Engineer: Which surface does this nanobody cover on the bacterial small ribosomal subunit protein bS16?

Target: MVKIRLTRVGAKNKPAYRIVAMDSREPRDGKHLEILGFYDPKTDPATIQLKEERILYWLSQGAQPTDTVLSILKRYGVWDKFLAMKKSAKSSA

Starting binder: QVQLQESGGGLVQAGGSLRVSCAASGRDSRRNIMAWFRQAPGKEREFLAAMDSRGRPVYGDSVRGRFTISRDYAKNSVDLQLDGLRPEDTAVYYCAAVRDDIIATTTSAYSYWGQGTQVTVSS

Predicted complex (target, then binder):
């Protein structure tokens, strides 16, 4: 099973985060399959980069976002786009 | 409720410069993040740059060092200076806005969009 999760990077007092696709059988610090985004709260202003097309791909393959990643996807409109794509694909089938 | 109108597109020779502008209107439009995207034929919209309500800029990797975003508070506009233009910069340039304090680079994060302005770079 593939999960989409945050992994913390950077120094102890200077955290940043990657959003990654990862096999659930891997340890939480193990290999990831693909980097899907980056959140930097230290930039001024804070920034978030989302590889929307790659996130949508993994979601379409059944990858499960953690609760935190799901909140991010909802906030930045990616989850609604996924639901719309799922609805559209279902109608054409 | 925010309305956006781009202007300043046109035809320019490779190596040239162009300035595109986005005029914003509507209630509390000054409090939005303002961003520029572009869409080349057959491609997805690509993040170029954004500026928050305090004038702090963020740039996409593909245009770093060539494009400069600025905000004119008197005109309530956000401009993108396009320098060192190449034929591959040919695209429709879109202005976008959202009420948020974190700058996102994905199109689905933005609530308001202009109709776009065409930039064409000839060799």
């Amino acid at each position: 099973m593939v999960k989409i999760r945050l992994t913390r990077v950077g120094a102890k007092n200077k955290p940043a985060y990657r959003i990654v696709a990862m096999d659930s059988r891997e340890p939480r610090d193990g290999k990831h399959l693909e980097i899907l985004g980056f959140y930097d709260p230290k930039t001024d202003p804070a920034t978030i980069q989302l590889k929307e097309e790659r996130i949508l791909y993994w979601l379409s393959q059944g990858a499960q976002p953690t609760d935190t990643v799901l909140s991010i996807l909802k906030r930045y409109g990616v989850w609604d786009k996924f639901l719309a794509m799922k609805k559209s694909a279902k109608s054409s089938a | 409720q925010v309305q956006l109108q781009e202007s300043g597109g046109g035809l320019v020779q490779a190596g040239g410069s162009l300035r595109v502008s986005c005029a914003a209107s509507g209630r509390d439009s000054r409090r939005n993040i303002m961003a520029w995207f572009r869409q080349a034929p057959g491609k997805e919209r690509e993040f170029l740059a954004a500026m928050d309500s305090r004038g702090r800029p963020v740039y996409g990797d593909s245009v770093r060092g060539r494009f400069t975003i600025s905000r004119d508070y008197a005109k309530n506009s956000v401009d993108l200076q396009l320098d060192g233009l190449r034929p591959e910069d040919t695209a429709v340039y879109y202005c976008a806005a959202v009420r948020d304090d974190i700058i996102a680079t994905t199109t689905s994060a933005y609530s308001y969009w202009g109709q776009g302005t065409q930039v064409t770079v000839s060799s």

Analyst: It covers the target's Asp44 to Ala46 loop, the strand that follows, and helical residues including Glu52, Arg75 and Tyr76, mainly through CDR2 and CDR3. Numbering is sequential along each chain, not an antibody scheme. Every structure and outcome here is computed, not measured.

Engineer: Call the best design so far the parent. Do binder substitutions Pro57 to Tyr and Ile103 to His push predicted affinity up or down?

Analyst: Far down. In the parent, binder Ile103 rests against target Pro45 and forms backbone hydrogen bonds with target Ala46 and Ile48, while binder Pro57 only grazes Pro45. This design has no reliable pose, and either substitution could be responsible.

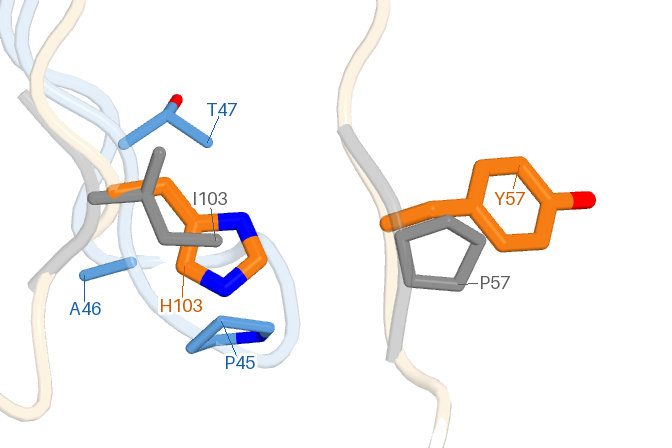
Ile103 to His and Pro57 to Tyr near target Pro45, Ala46 and Thr47, with old side chains gray, new ones orange and target residues blue. Each close-up shows one of several predicted models, with close polar atoms joined by dashes; the text goes by what most predictions agree on, which may be fewer bonds.

Engineer: Are Asn32 to Tyr, Asp52 to Asn and Thr107 to Ser likely to hurt the interaction?

Analyst: No, predicted binding stays about the same, and the parent stands. Binder position 32 in CDR1 makes no lasting contact either way, position 52 keeps touching target Pro45, and position 107 loses only a glancing contact with target Glu52.

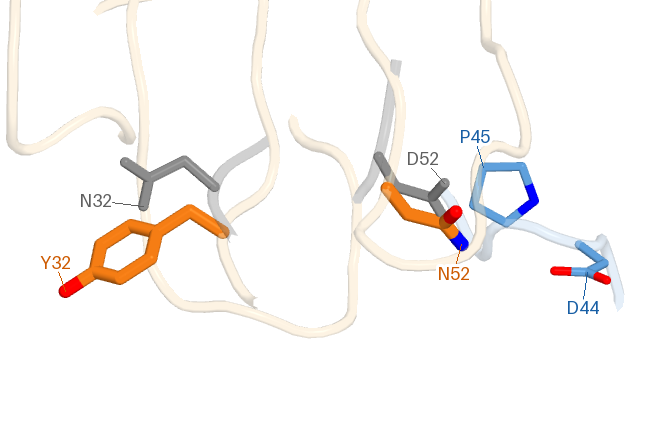
Asp52 to Asn and Asn32 to Tyr, with target Asp44 and Pro45.

Engineer: True or false: Ile102 to Thr strengthens predicted binding.

Analyst: True, and this becomes the parent. The CDR3 residue still meets target Ala46, Thr47 and Ile48, but trades target Tyr39 for Tyr76. A smaller, more polar side chain may fit better between strand and helix.

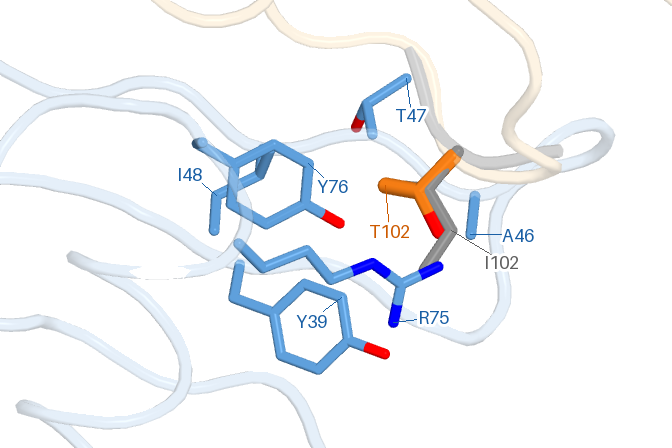
Ile102 to Thr among target Tyr39, Ala46, Thr47, Ile48, Arg75 and Tyr76.

Engineer: Which way does Ala109 to Ser move the computed affinity?

Analyst: Down. The new hydroxyl donates a hydrogen bond to the backbone of target Tyr76, but binder Ser108 loses its own bond there. The two serines may compete for one partner.

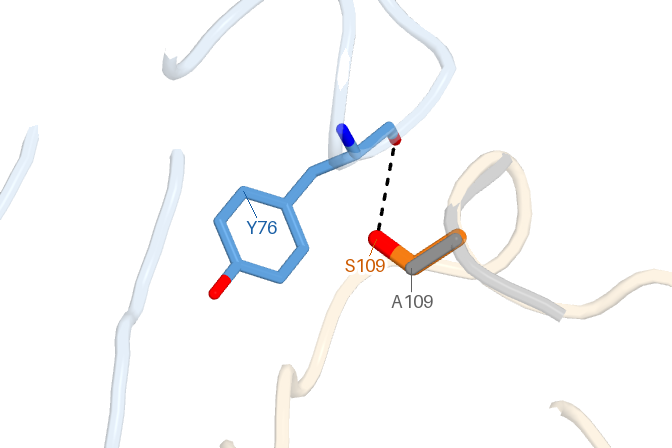
Ala109 to Ser beside target Tyr76.

Engineer: Should I expect Arg56 to Lys with Thr106 to Ile to hurt?

Analyst: No, they are predicted to help, and both carry forward. Binder position 56 gives up its salt bridge with target Asp44, and binder Arg54 takes it over, though binder Asp52 now lies near that same negative charge. Binder Ile106 loses threonine's hydrogen bond to target Glu52 but stays against target Leu50, plausibly a better hydrophobic match. Neither substitution can be credited alone.

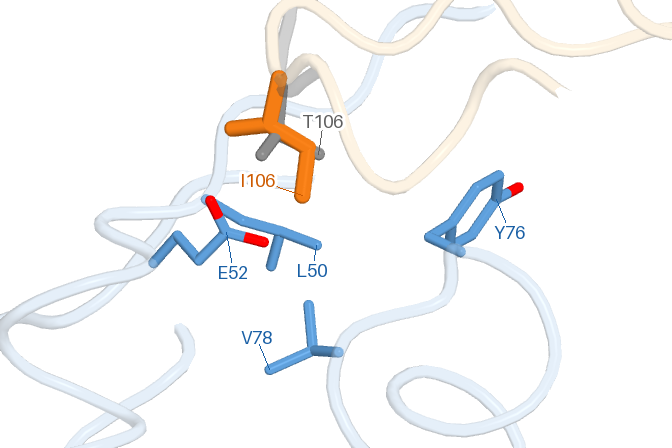
Thr106 to Ile with target Leu50, Glu52, Tyr76 and Val78.

Engineer: True or false: Thr102 to Val with Ala104 to Leu improves modelled binding.

Analyst: False; it is predicted to be much weaker, with no dependable pose. Both binder positions touch target Tyr76 in the parent. Leucine may crowd that ring, or the threonine hydroxyl may be missed.

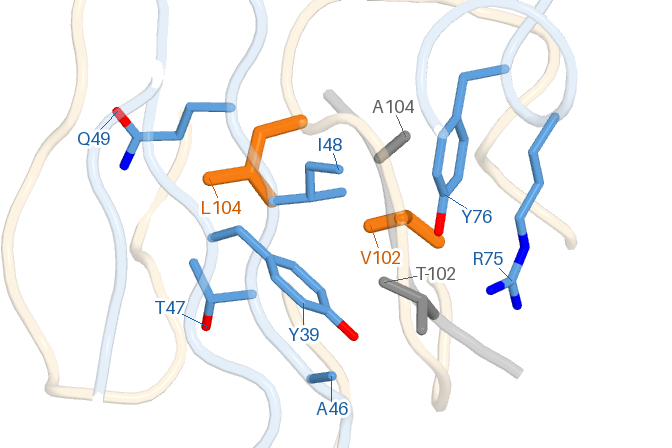
Thr102 to Val and Ala104 to Leu, with target residues including Ala46, Ile48 and Tyr76.

Engineer: Do Lys56 to Arg, Thr105 to Tyr and Ala109 to Thr raise or lower expected affinity?

Analyst: They lower it. Binder Arg56 reclaims the salt bridge to target Asp44 from binder Arg54. Binder Tyr105 lies along target Thr47, Ile48 and Gln49 but lacks threonine's backbone bond to Ile48, while binder Thr109 adds a hydrogen bond to target Tyr76's backbone. Extra contacts do not ensure improvement, and no single cause stands out.

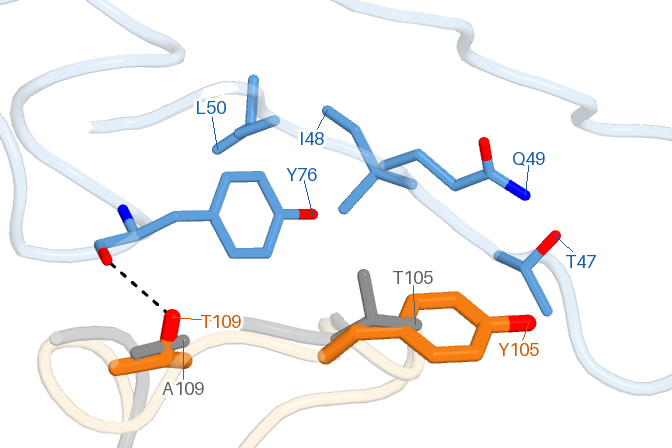
Thr105 to Tyr and Ala109 to Thr, with target Thr47 through Leu50 and Tyr76.

Engineer: Is Asp100 to Trp likely to damage the interaction?

Analyst: Yes, the predicted damage is severe. Binder Asp100 forms a salt bridge with target Arg75, which bulky, neutral tryptophan cannot replace, and no convincing pose remains. The charge probably matters, though size may contribute.

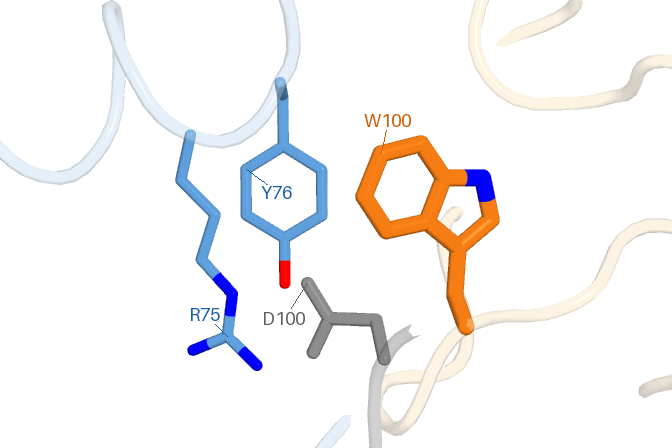
Asp100 to Trp near target Arg75 and Tyr76.

Engineer: True or false: Val58 to Leu with Ala109 to Ser strengthens computed binding.

Analyst: False; the prediction is far weaker binding. Binder Leu58 keeps contact with target Thr47 but loses Pro45, and binder Ser109 again adds a bond to target Tyr76's backbone. These modest shifts do not explain so large a drop.

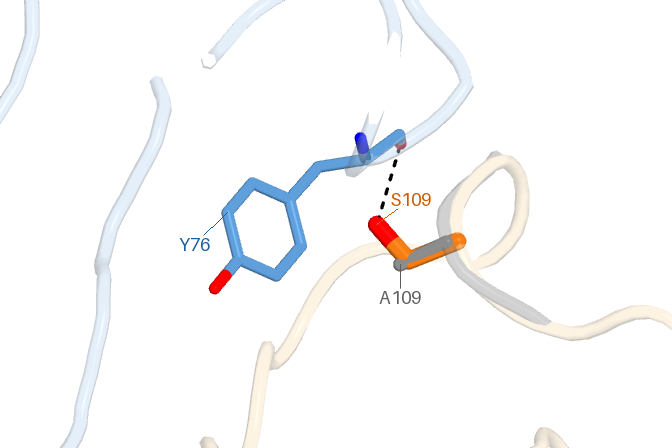
Ala109 to Ser next to target Tyr76.

Engineer: Do Asp52 to Asn, Val58 to Leu and Ala109 to Ser together send predicted affinity up or down?

Analyst: Up, and all three enter the parent. Only Asn52 separates this from the previous design, so it makes the difference here. It replaces likely repulsion from target Asp44 with a hydrogen bond. Binder Lys56 also settles against target Asp44 and Pro45, although backbone-to-backbone bonds from binder positions 105 and 109 disappear. The earlier design with Asn52 shows no gain, perhaps because its parent lacks that close pairing of negative charges at target Asp44.

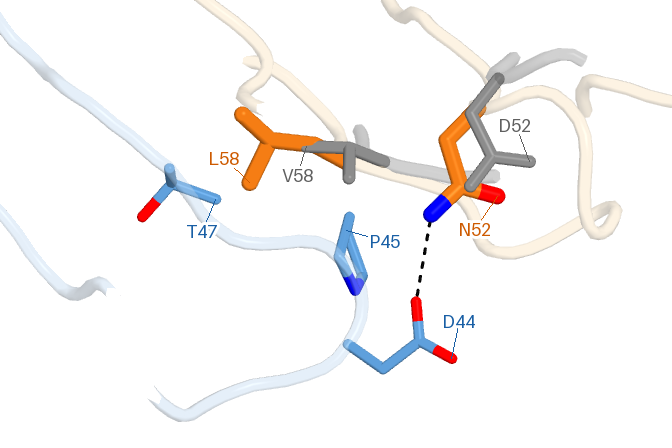
Asp52 to Asn and Val58 to Leu, with target Asp44, Pro45 and Thr47.

Engineer: Would Pro57 to Leu be expected to hurt?

Analyst: Yes, predicted binding falls sharply. Either side chain only brushes target Pro45, but binder Asn52 loses its contact with that residue. Proline's rigid ring may hold CDR2 in shape.

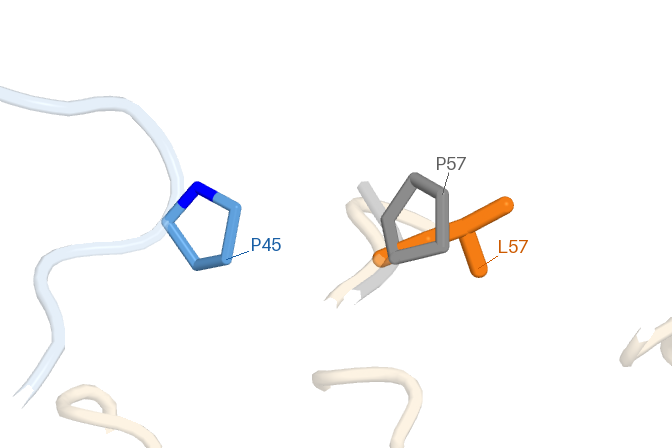
Pro57 to Leu near target Pro45.

Engineer: True or false: Lys56 to Trp, Pro57 to Ser and Ser108 to Lys tighten modelled binding.

Analyst: False; it comes out far weaker, without a trustworthy pose. In the parent, binder Lys56 lies against target Asp44 and Pro45, and binder Ser108 hydrogen-bonds to target Glu52. Both change along with the proline, so their effects cannot be separated.

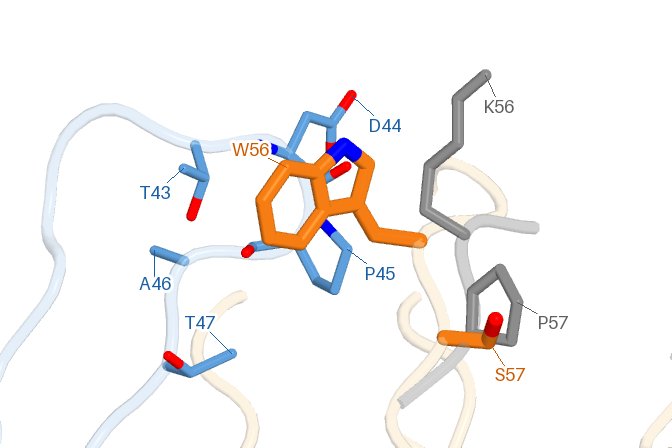
Lys56 to Trp and Pro57 to Ser, laid onto the parent's pose beside target Thr43 through Thr47.

Engineer: Does Ser108 to Phe move expected affinity up or down?

Analyst: Steeply down, and the binder cannot be placed reliably. Binder Ser108 sits against target Gly77 while bonding to Glu52. Phenylalanine lacks the hydroxyl and is probably too large for that spot.

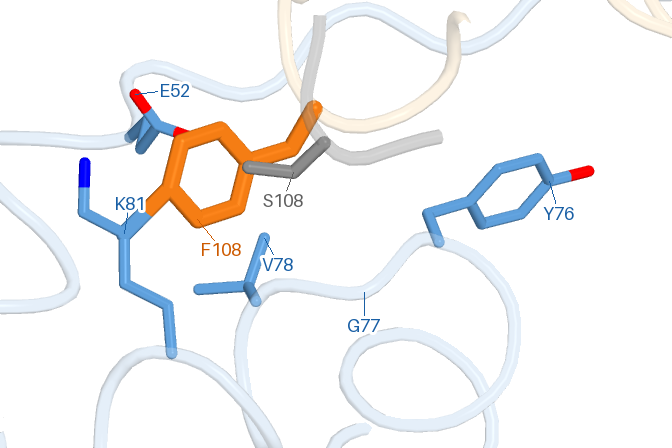
Ser108 to Phe among target Glu52, Tyr76, Gly77, Val78 and Lys81.

Engineer: Are Pro57 to Trp, Ile106 to Pro and Ser109 to Val likely to do harm?

Analyst: Yes, great harm is predicted, with no settled pose. The parent's Ile106 touches target Leu50 and Glu52, and its Ser109 bonds to target Tyr76's backbone. Proline could distort CDR3 and valine has no hydroxyl, but losing binder Pro57 might suffice.

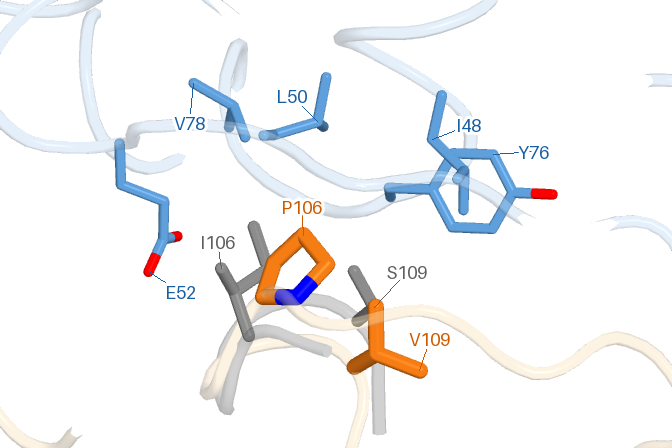
Ile106 to Pro and Ser109 to Val, with target Ile48, Leu50, Glu52, Tyr76 and Val78.

Engineer: True or false: Lys56 to Ser, Asp101 to Gly and Ala104 to Thr strengthen predicted binding.

Analyst: False; it weakens greatly, and the pose is uncertain. Serine may not reach the target loop as binder Lys56 does. Binder Asp101 only skims target Ala46, but glycine could loosen CDR3, and threonine could crowd target Tyr76. Any of these might contribute.

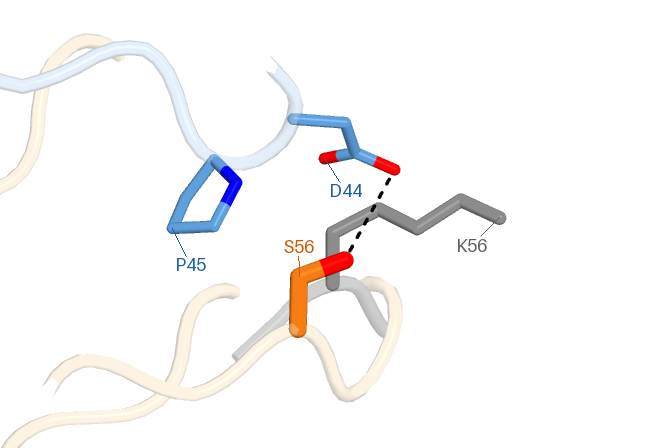
Lys56 to Ser beside target Asp44 and Pro45.

Engineer: Where do Asn52 to Ser, Leu58 to Ile and Ile103 to Glu take the computed affinity?

Analyst: Far down, with no credible pose. The parent's Asn52 bonds to target Asp44, its Leu58 meets target Thr47, and its Ile103 lies against target Pro45. A charge in place of that isoleucine is a plausible cause, but it is not isolated.

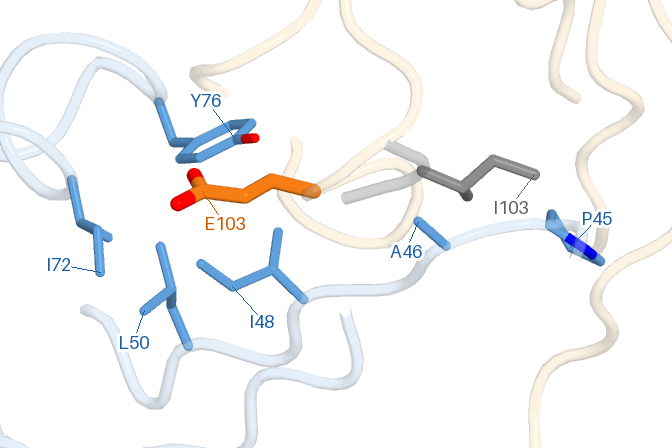
Ile103 to Glu, laid onto the parent's pose among target Pro45, Ala46, Ile48, Leu50, Ile72 and Tyr76.

Engineer: Which design is best overall?

Analyst: The one carrying Asp52 to Asn, Arg56 to Lys, Val58 to Leu, Ile102 to Thr, Thr106 to Ile and Ala109 to Ser. It is predicted to bind far better than the start, with a confidently modelled interface.

Final binder: QVQLQESGGGLVQAGGSLRVSCAASGRDSRRNIMAWFRQAPGKEREFLAAMNSRGKPLYGDSVRGRFTISRDYAKNSVDLQLDGLRPEDTAVYYCAAVRDDTIATITSSYSYWGQGTQVTVSS

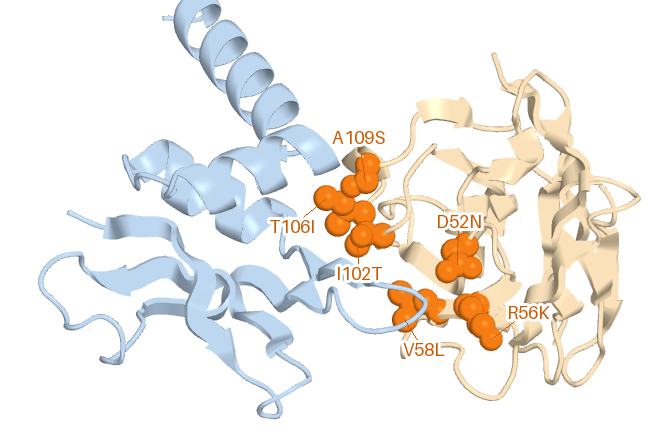
The final complex, with the target pale blue, the binder pale orange and side chains that differ from the start as orange spheres.

Engineer: What does this target want from a binder?

Analyst: In CDR2, the predictions favor neutral Asn52 and positive Arg54 facing target Asp44, with Lys56 alongside and Pro57 retained. In CDR3, they favor acidic Asp100 opposite target Arg75, compact Thr102 and Ala104 against target Tyr76, and Ile103 pairing its backbone with target Ala46 and Ile48. Hydrophobic Ile106 covers target Leu50, and small, polar Ser108 bonds to target Glu52.

They disfavor replacing binder Pro57 or putting large aromatics at binder positions 100 and 108. Less certainly, they disfavor polar residues at 103 and bulk at 104. Binder Leu58 and Ser109 appear in an improved design only alongside Asn52, so they are best avoided without it.